The binder covers a mostly helical surface of a DUF2383 domain-containing protein, where acidic side chains lie among hydrophobic ones and a loop contributes a lysine. The binder is a nanobody of 112 residues. All structures and effects on binding described here are computed, not measured, and may be mistaken.

Target sequence: MNNSSLAIKEIHNLILANYERMVAFEQAAFNAGTDSLTLYFEEKAAESERNIAELNDILGSVTAERFDIEKAAGKNMLGTSHLFTGQKNINTLLKHIQFLEKTVIAWYKTGMKNLKGLSLSITQLLSRHYTGLQASHIYVQNC

Starting binder sequence: EVQLVESGGGLVQAGGSLRLSCVASGITIEGKRMAWYRQPPGNERDWVATISNSFIYYADSVKGRFTVSRDNAKNTLYLQMNSLEPEDTATYYCWDYSGNIWGQGTLVTVSS

The two are predicted to dock like this:
């Protein structure tokens, strides 16, 4: 796999990871039970949406082809988004979110490792996303 | 004061169509994460669809039949409901995630 193909694959995976995280936090916001938790969880959903937009910008620099996130998510790369829709119990949602966030963090570590040396700007972007993900993971563990 | 007002509900036969509106005041809906939820009689609220800055996505039960859109100039969110089934009978609500604001709902009844 050449450097462009590797970068495309890693960026696709991170986009899908953020899409799953966005859906999960949206469901948590609906079921949060307090205004402060609702606003926090909505902000995390919005964070993932912004992460996707930034990753799409990078993807556009390496390929002209459009990535169909909704079609790819329907194939269920992480296996979690359908489990969040319809779930009413906030404690169950938070356990699923903790598991999901561990997975997303691991995928970012892999992406940073695999794309090391290809582009400083890509690696710096991934590091910034990773820092935000670690902060939310700590927060969710202490809910 | 922030307010969301749903309208367009009514009685319709199975296979029919309705378009729901959610008119917002006191906030600008452009770019905001907003959702449609529904509450079937005697049941809890269920998620129907979400529109955000970048995405529109649907519950599996309505995918292909329902379409969300928004008109930023009218500050209005829409839900186009086609091929309605009796199981779609519910009070439909719009919701603004960022303000945790719900509308009062509009009742849709689908007869067989």
């Amino acid at each position: 796999m050449n450097n462009s193909s590797l970068a495309i694959k890693e960026i696709h995976n991170l986009i899908l990871a953020n899409y799953e995280r966005m859906v999960a936090f949206e469901q948590a916001a609906f079921n949060a039970g307090t205004d402060s938790l609702t606003l926090y969880f909505e902000e995390k959903a919005a964070e993932s949406e912004r992460n996707i937009a930034e990753l799409n910008d990078i993807l556009g620099s390496v390929t002209a082809e459009r990535f169909d996130i909704e079609k790819a998510a329907g194939k269920n790369m992480l296996g979690t988004s359908h489990l969040f829709t319809g779930q009413k119990n906030i404690n169950t949602l938070l356990k699923h979110i903790q598991f999901l966030e561990k997975t997303v963090i691991a995928w970012y570590k892999t992406g940073m490792k695999n794309l090391k040396g290809l582009s400083l700007s890509i690696t710096q972007l991934l590091s910034r996303h990773y820092t935000g993900l670690q902060a939310s993971h700590i927060y969710v563990q202490n809910c | 004061e922030v307010q969301l007002v749903e309208s367009g509900g009514g009685l319709v036969q199975a296979g029919g169509s309705l378009r729901l509106s959610c008119v917002a005041s006191g906030i600008t809906i452009e770019g905001k994460r907003m959702a449609w939820y529904r509450q079937p009689p005697g049941n809890e609220r269920d998620w129907v669809a979400t529109i955000s800055n970048s995405f529109i996505y649907y519950a599996d039960s309505v995918k292909g039949r329902f379409t969300v859109s928004r008109d930023n100039a009218k500050n209005t969110l829409y839900l186009q409901m086609n091929s309605l089934e009796p199981e779609d009978t519910a009070t439909y609500y719009c919701w603004d995630y960022s303000g945790n604001i719900w509308g009062q709902g509009t009742l849709v009844t689908v007869s067989s």

Residues are numbered sequentially along each chain, not by an antibody scheme. Each trial makes one replacement in the parent sequence, the best design so far, and is judged against it.

Trial 1 makes Y57E in CDR2, where the tyrosine lies against target M22, V23 and E26 and hydrogen bonds to E26. The predicted verdict is strongly destabilizing for binding. The variant cannot be placed reliably on the target, probably because glutamate gives up the ring and brings negative charge next to target E26. Y57 stays.

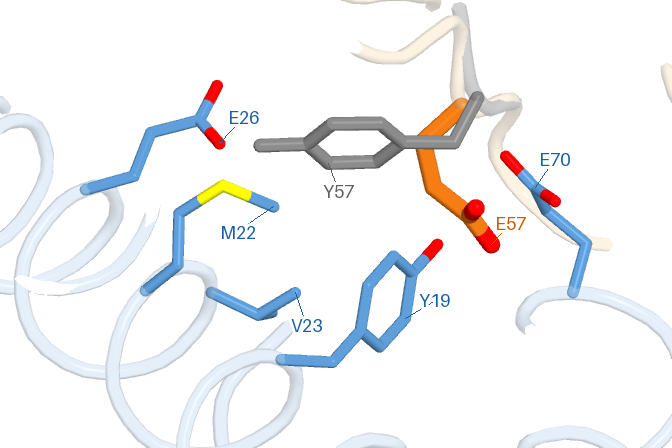
Y57E is laid onto the parent's pose, with the old side chain in gray, the new one in orange and target Y19, M22, V23, E26 and E70 in blue. Only one of the repeated predictions is pictured each time, with dashes for its possible hydrogen bonds; only those that persist from model to model count as bonds in the text.

Trial 2 makes S54L in CDR2. The serine touches target E49 and hydrogen bonds to it through both side chain and backbone. Predicted affinity for the target improves. Leucine keeps the backbone bond and the contact with E49 and also reaches target I52 and A53, while binder Y57 loses touch with target V23. The added hydrophobic contact appears to outweigh the lost hydroxyl bond, and S54L enters the parent sequence.

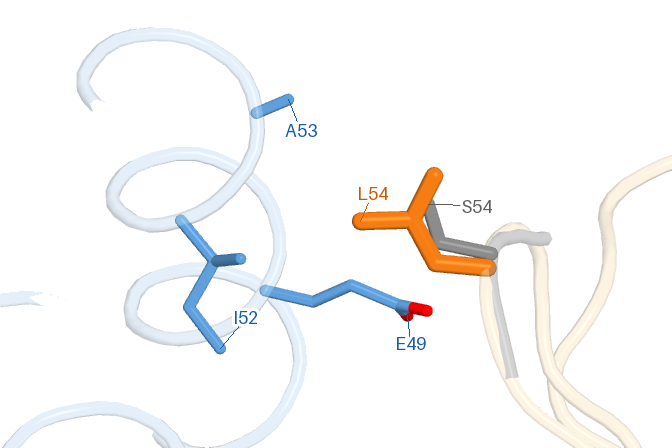
S54L is shown with target E49, I52 and A53.

Trial 3 makes Y57D, replacing a ring that now contacts target M22 and E26 and still hydrogen bonds to E26. Calculations indicate that the replacement strongly disfavors complex formation. No dependable binding arrangement emerges. Like glutamate, aspartate probably repels target E26 while offering M22 little to rest against. The parent sequence keeps its tyrosine.

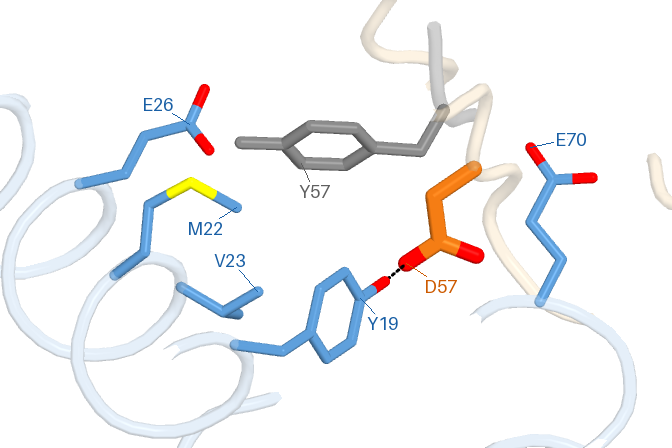
Y57D is shown with target Y19, M22, V23, E26 and E70.

Trial 4 makes Y97G in CDR3, where the tyrosine hydrogen bonds to target E26 and lies against E26 and E42. With glycine installed, the design is expected to be a superior binder. Glycine only grazes target T38, L39 and E42. Binder R33 gains a salt bridge to target E42, and binder W95 loses contact with target T38. The bulky ring may have fitted poorly among these charged groups despite its hydrogen bond. Y97G is carried forward.

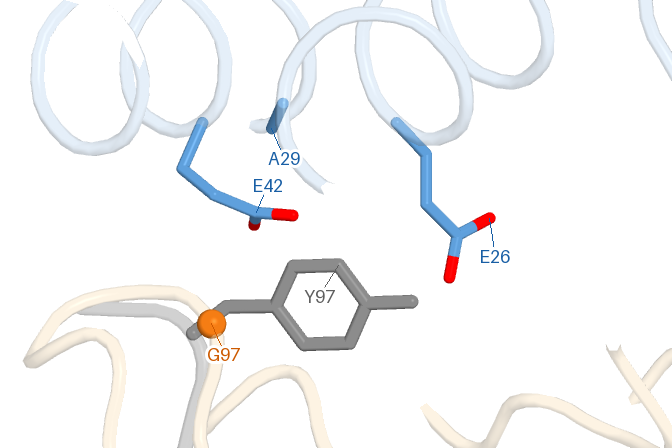
Y97G is shown with target E26, A29 and E42.

Trial 5 makes L54K, replacing the leucine that rests on target E49, I52 and A53. Modelled binding is sharply down against the parent sequence. Lysine retains the backbone bond and contact with E49, but forms no salt bridge and loses I52 and A53. Binder R33 settles against target E42, while binder Y57 packs less closely with target E26. The lost hydrophobic contact is the likely cost, and L54 remains.

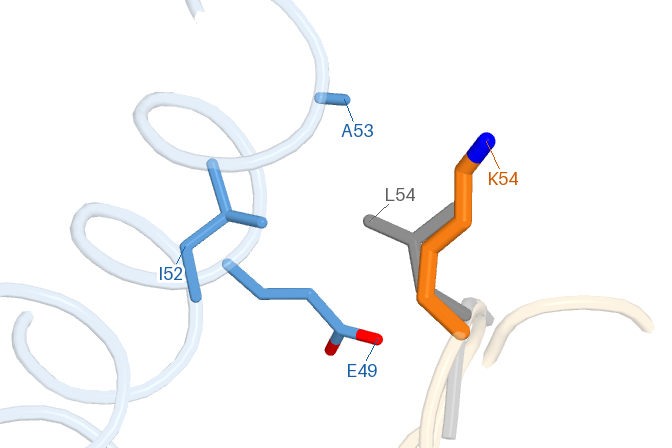
L54K is shown with target E49, I52 and A53.

Trial 6 makes G97L at the glycine that skims target T38, L39 and E42. Binding is expected to rise. Leucine lies against target E26 and E42, and binder W95 regains target T38. A medium-sized aliphatic side chain plausibly fills space that glycine leaves empty without the bulk of tyrosine. G97L joins S54L in the parent sequence.

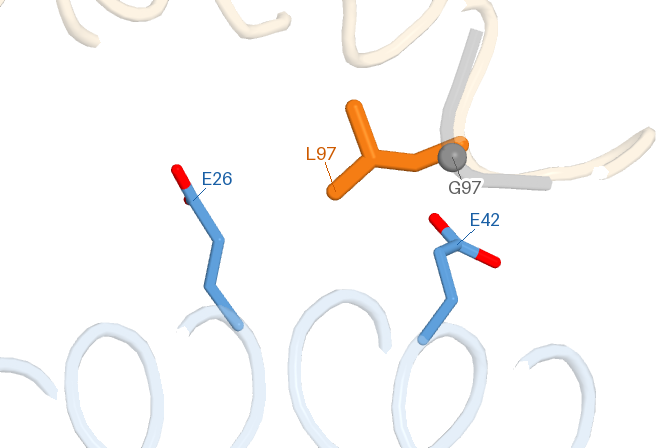
G97L is shown with target E26 and E42.

Trial 7 makes L54R, at the leucine that bonds to target E49 through its backbone and covers E49, I52 and A53. The replacement is predicted to be strongly destabilizing for binding. The binder adopts a different pose, in which arginine finds no consistent partner. As with lysine, the inference is that this site suits a hydrophobic group better than a positive charge, even with a glutamate nearby. Leucine is retained.

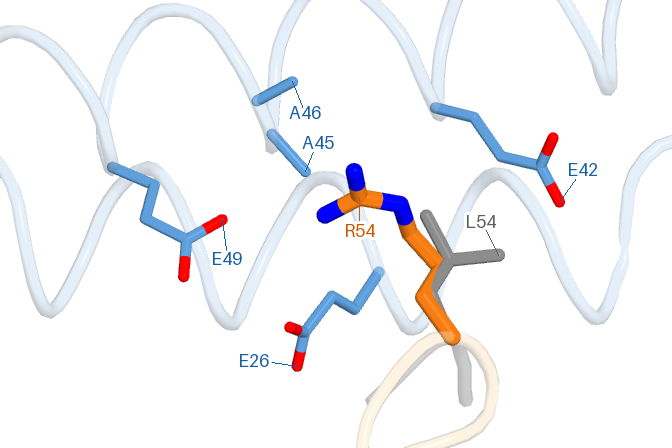
L54R is shown with the parent laid onto the new pose, beside target E26, E42, A45, A46 and E49.

Trial 8 makes G99N in CDR3, where the glycine has only marginal contact with target L39. Computed affinity is roughly maintained. Asparagine also just brushes L39, which suggests that the position is too peripheral for this side chain to add anything. The parent sequence is unchanged.

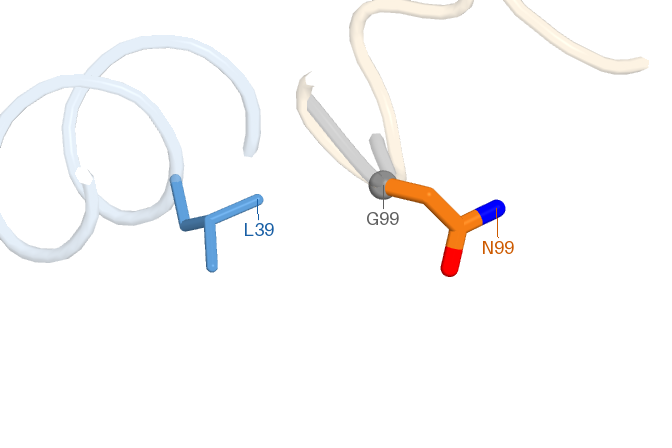
G99N is shown with target L39.

Trial 9 makes S98Y, at a CDR3 serine that lightly touches target L39 and E42. The calculations indicate that tyrosine strongly disfavors complex formation. The binder shifts to another pose, with the ring against target V23 and Q27 and hydrogen bonds to Q27 and the V23 backbone. The original arrangement may not accommodate the ring, and the new contacts apparently do not compensate for leaving it. S98 is kept.

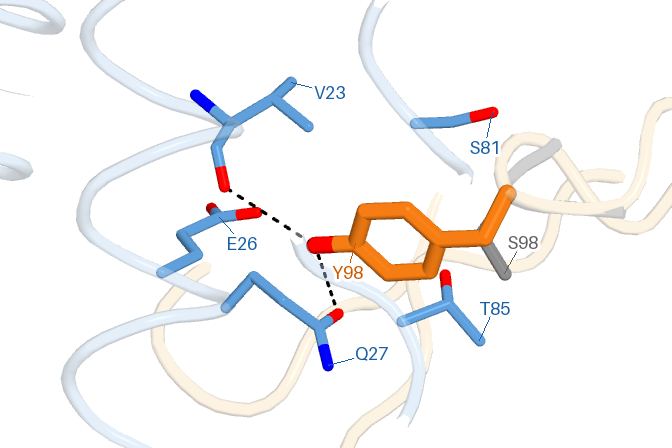
S98Y is shown with the parent laid onto the new pose, beside target V23, E26, Q27, S81 and T85.

Trial 10 makes R33I in CDR1. The arginine lies along target M22 and E26 and forms salt bridges with E26 and E49. With isoleucine installed, the design is predicted to be a far inferior binder. Its position on the target becomes uncertain, most likely because a short, uncharged side chain cannot link the two glutamates. R33 stays.

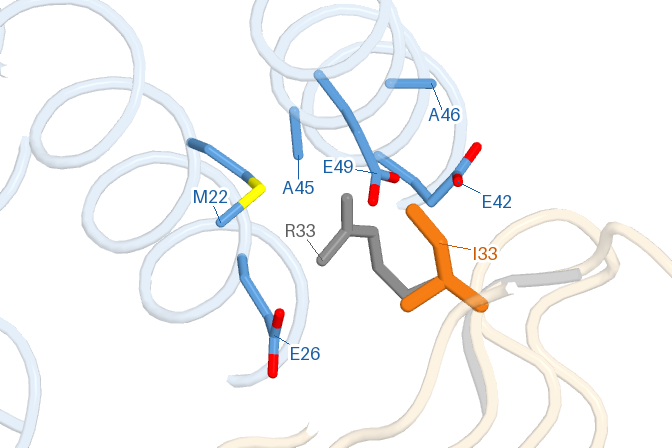
R33I is laid onto the parent's pose, beside target M22, E26, E42, A45, A46 and E49.

Trial 11 makes T50L in CDR2, where the threonine touches target E26 and hydrogen bonds to it. Predicted binding is far below that of the parent sequence. Leucine still touches E26 but cannot form the bond, and binder Y57 and L97 both lose their packing against that glutamate. New contacts appear between binder R33 and target A46 and between binder N100 and target L39. These seem a poor exchange for depriving target E26 of a polar partner and disturbing its surroundings, and T50 remains.

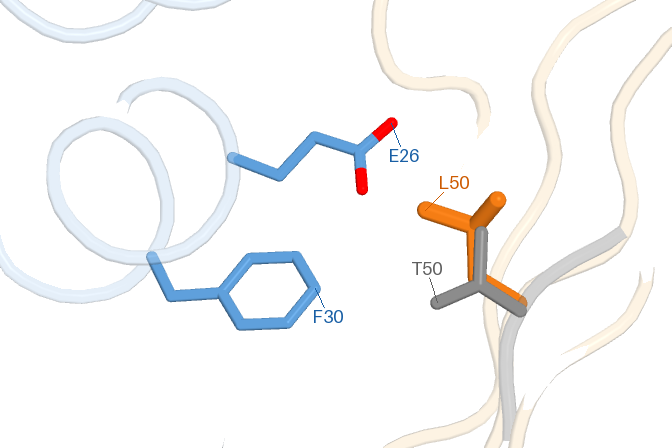
T50L is shown with target E26 and F30.

Trial 12 makes S98P, at the serine on the fringe of target L39 and E42. Binding is expected to hold at about the same level. Proline makes closer contact with target E42, and the loop seems to tolerate its rigid ring without clear benefit. The replacement is not carried forward.

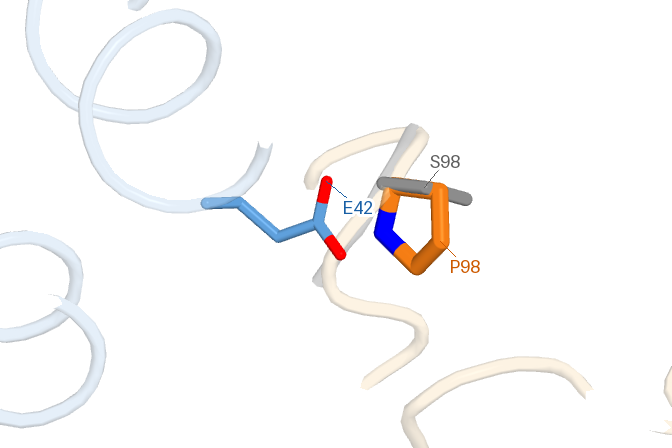
S98P is shown with target E42.

Trial 13 makes S98V at the same serine, again starting from faint contact with target L39 and E42. The computed verdict is strongly destabilizing for binding. Valine grazes the same residues, so the contacts do not explain the result. Its branching close to the backbone might disfavor a loop shape that serine and proline allow. The parent sequence keeps S98.

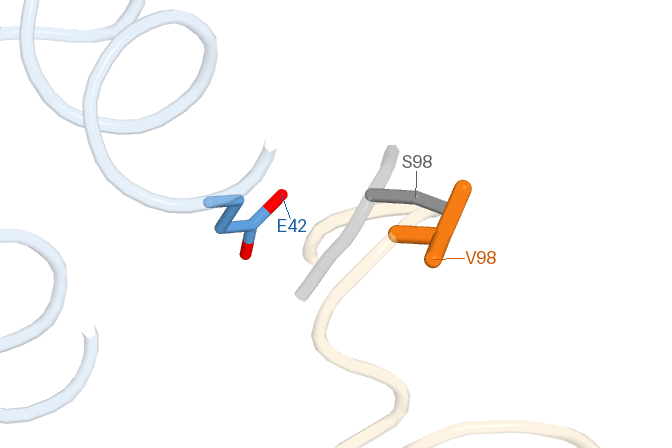
S98V is shown with target E42.

Trial 14 makes F55W in CDR2, where the phenylalanine nestles among target Y19, M22, E49, I52 and I69. Predicted affinity worsens greatly. Tryptophan keeps all of these neighbors except Y19, and binder W95 loses contact with target T38. The larger ring probably fits this mostly hydrophobic site less well and may disturb the seating of CDR3. F55 is retained.

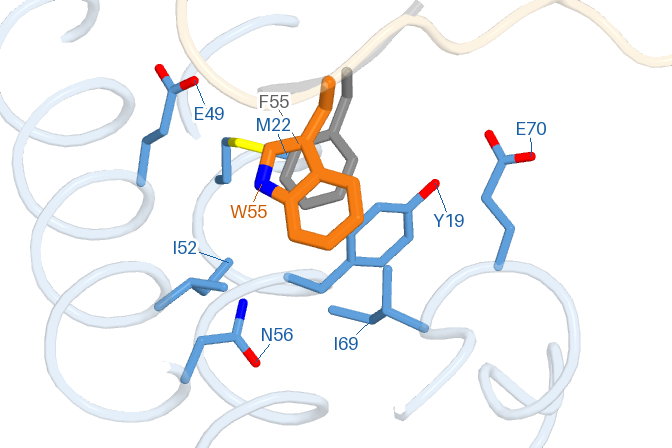
F55W is shown with target Y19, M22, E49, I52 and I69 among the surrounding residues.

Trial 15 makes T50R, replacing the threonine that contacts and hydrogen bonds to target E26. Calculations indicate that arginine disfavors complex formation. It touches E26 and forms a salt bridge with it, but packing is lost between binder R45 and target F30, binder Y57 and target E26, and binder W95 and target T38. Both arginine and leucine may be too large here, with the salt bridge perhaps explaining why arginine costs less. T50 stays.

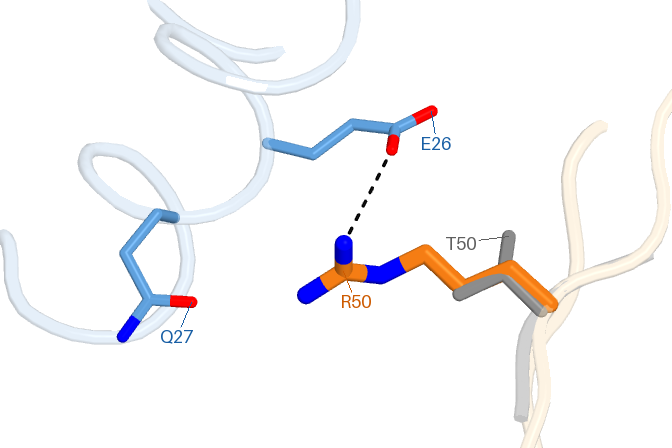
T50R is shown with target E26 and Q27.

The best design overall is the one from trial 6, which differs from the start by S54L and Y97L, the latter reached by way of glycine. It is predicted to bind far better than the starting design, and its interface is modelled with confidence.

Final binder sequence: EVQLVESGGGLVQAGGSLRLSCVASGITIEGKRMAWYRQPPGNERDWVATISNLFIYYADSVKGRFTVSRDNAKNTLYLQMNSLEPEDTATYYCWDLSGNIWGQGTLVTVSS

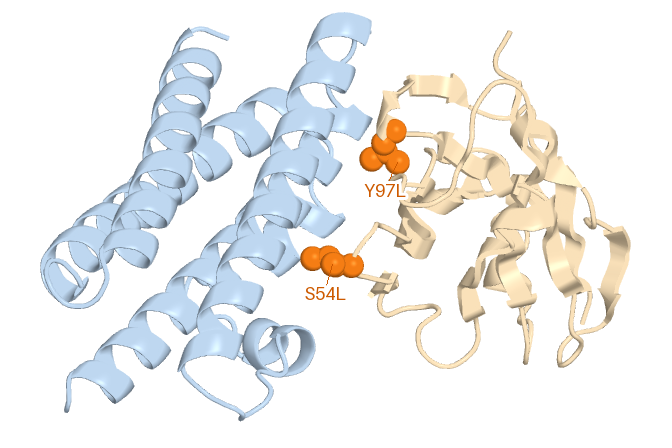
The whole final complex is shown with the target in pale blue, the binder in pale orange and the side chains that differ from the start as orange spheres.

The predictions favor a binder that supplies well-fitted polar partners to target E26 and E49 and covers the hydrophobic surface beside them. Binder R33 bridges both glutamates, the hydroxyls of binder T50 and Y57 bond to target E26, and binder S52 and the backbone at positions 53 and 54 bond to target E49. For packing, the preferred residues are leucine at binder position 54, against target I52 and A53, phenylalanine at 55, among target Y19, M22, I52 and I69, and leucine at 97, against target E26 and E42. Other modelled contacts remain untested: binder Y37, R45, W95 and W102 surround target F30, binder E44, R45 and D46 engage target K88, and binder N100 bonds to target D35.

On the binder, the predictions argue against acidic residues at 57, basic residues at 54, exchanging R33 for isoleucine, and larger side chains at 50 or 55. Position 98 tolerates proline but not tyrosine or valine, despite its slight contact with the target, and asparagine at 99 brings no clear gain. Although this surface is acidic, added positive charge is not favored at either position tried, and the fit of a side chain to its immediate neighbors appears to matter more.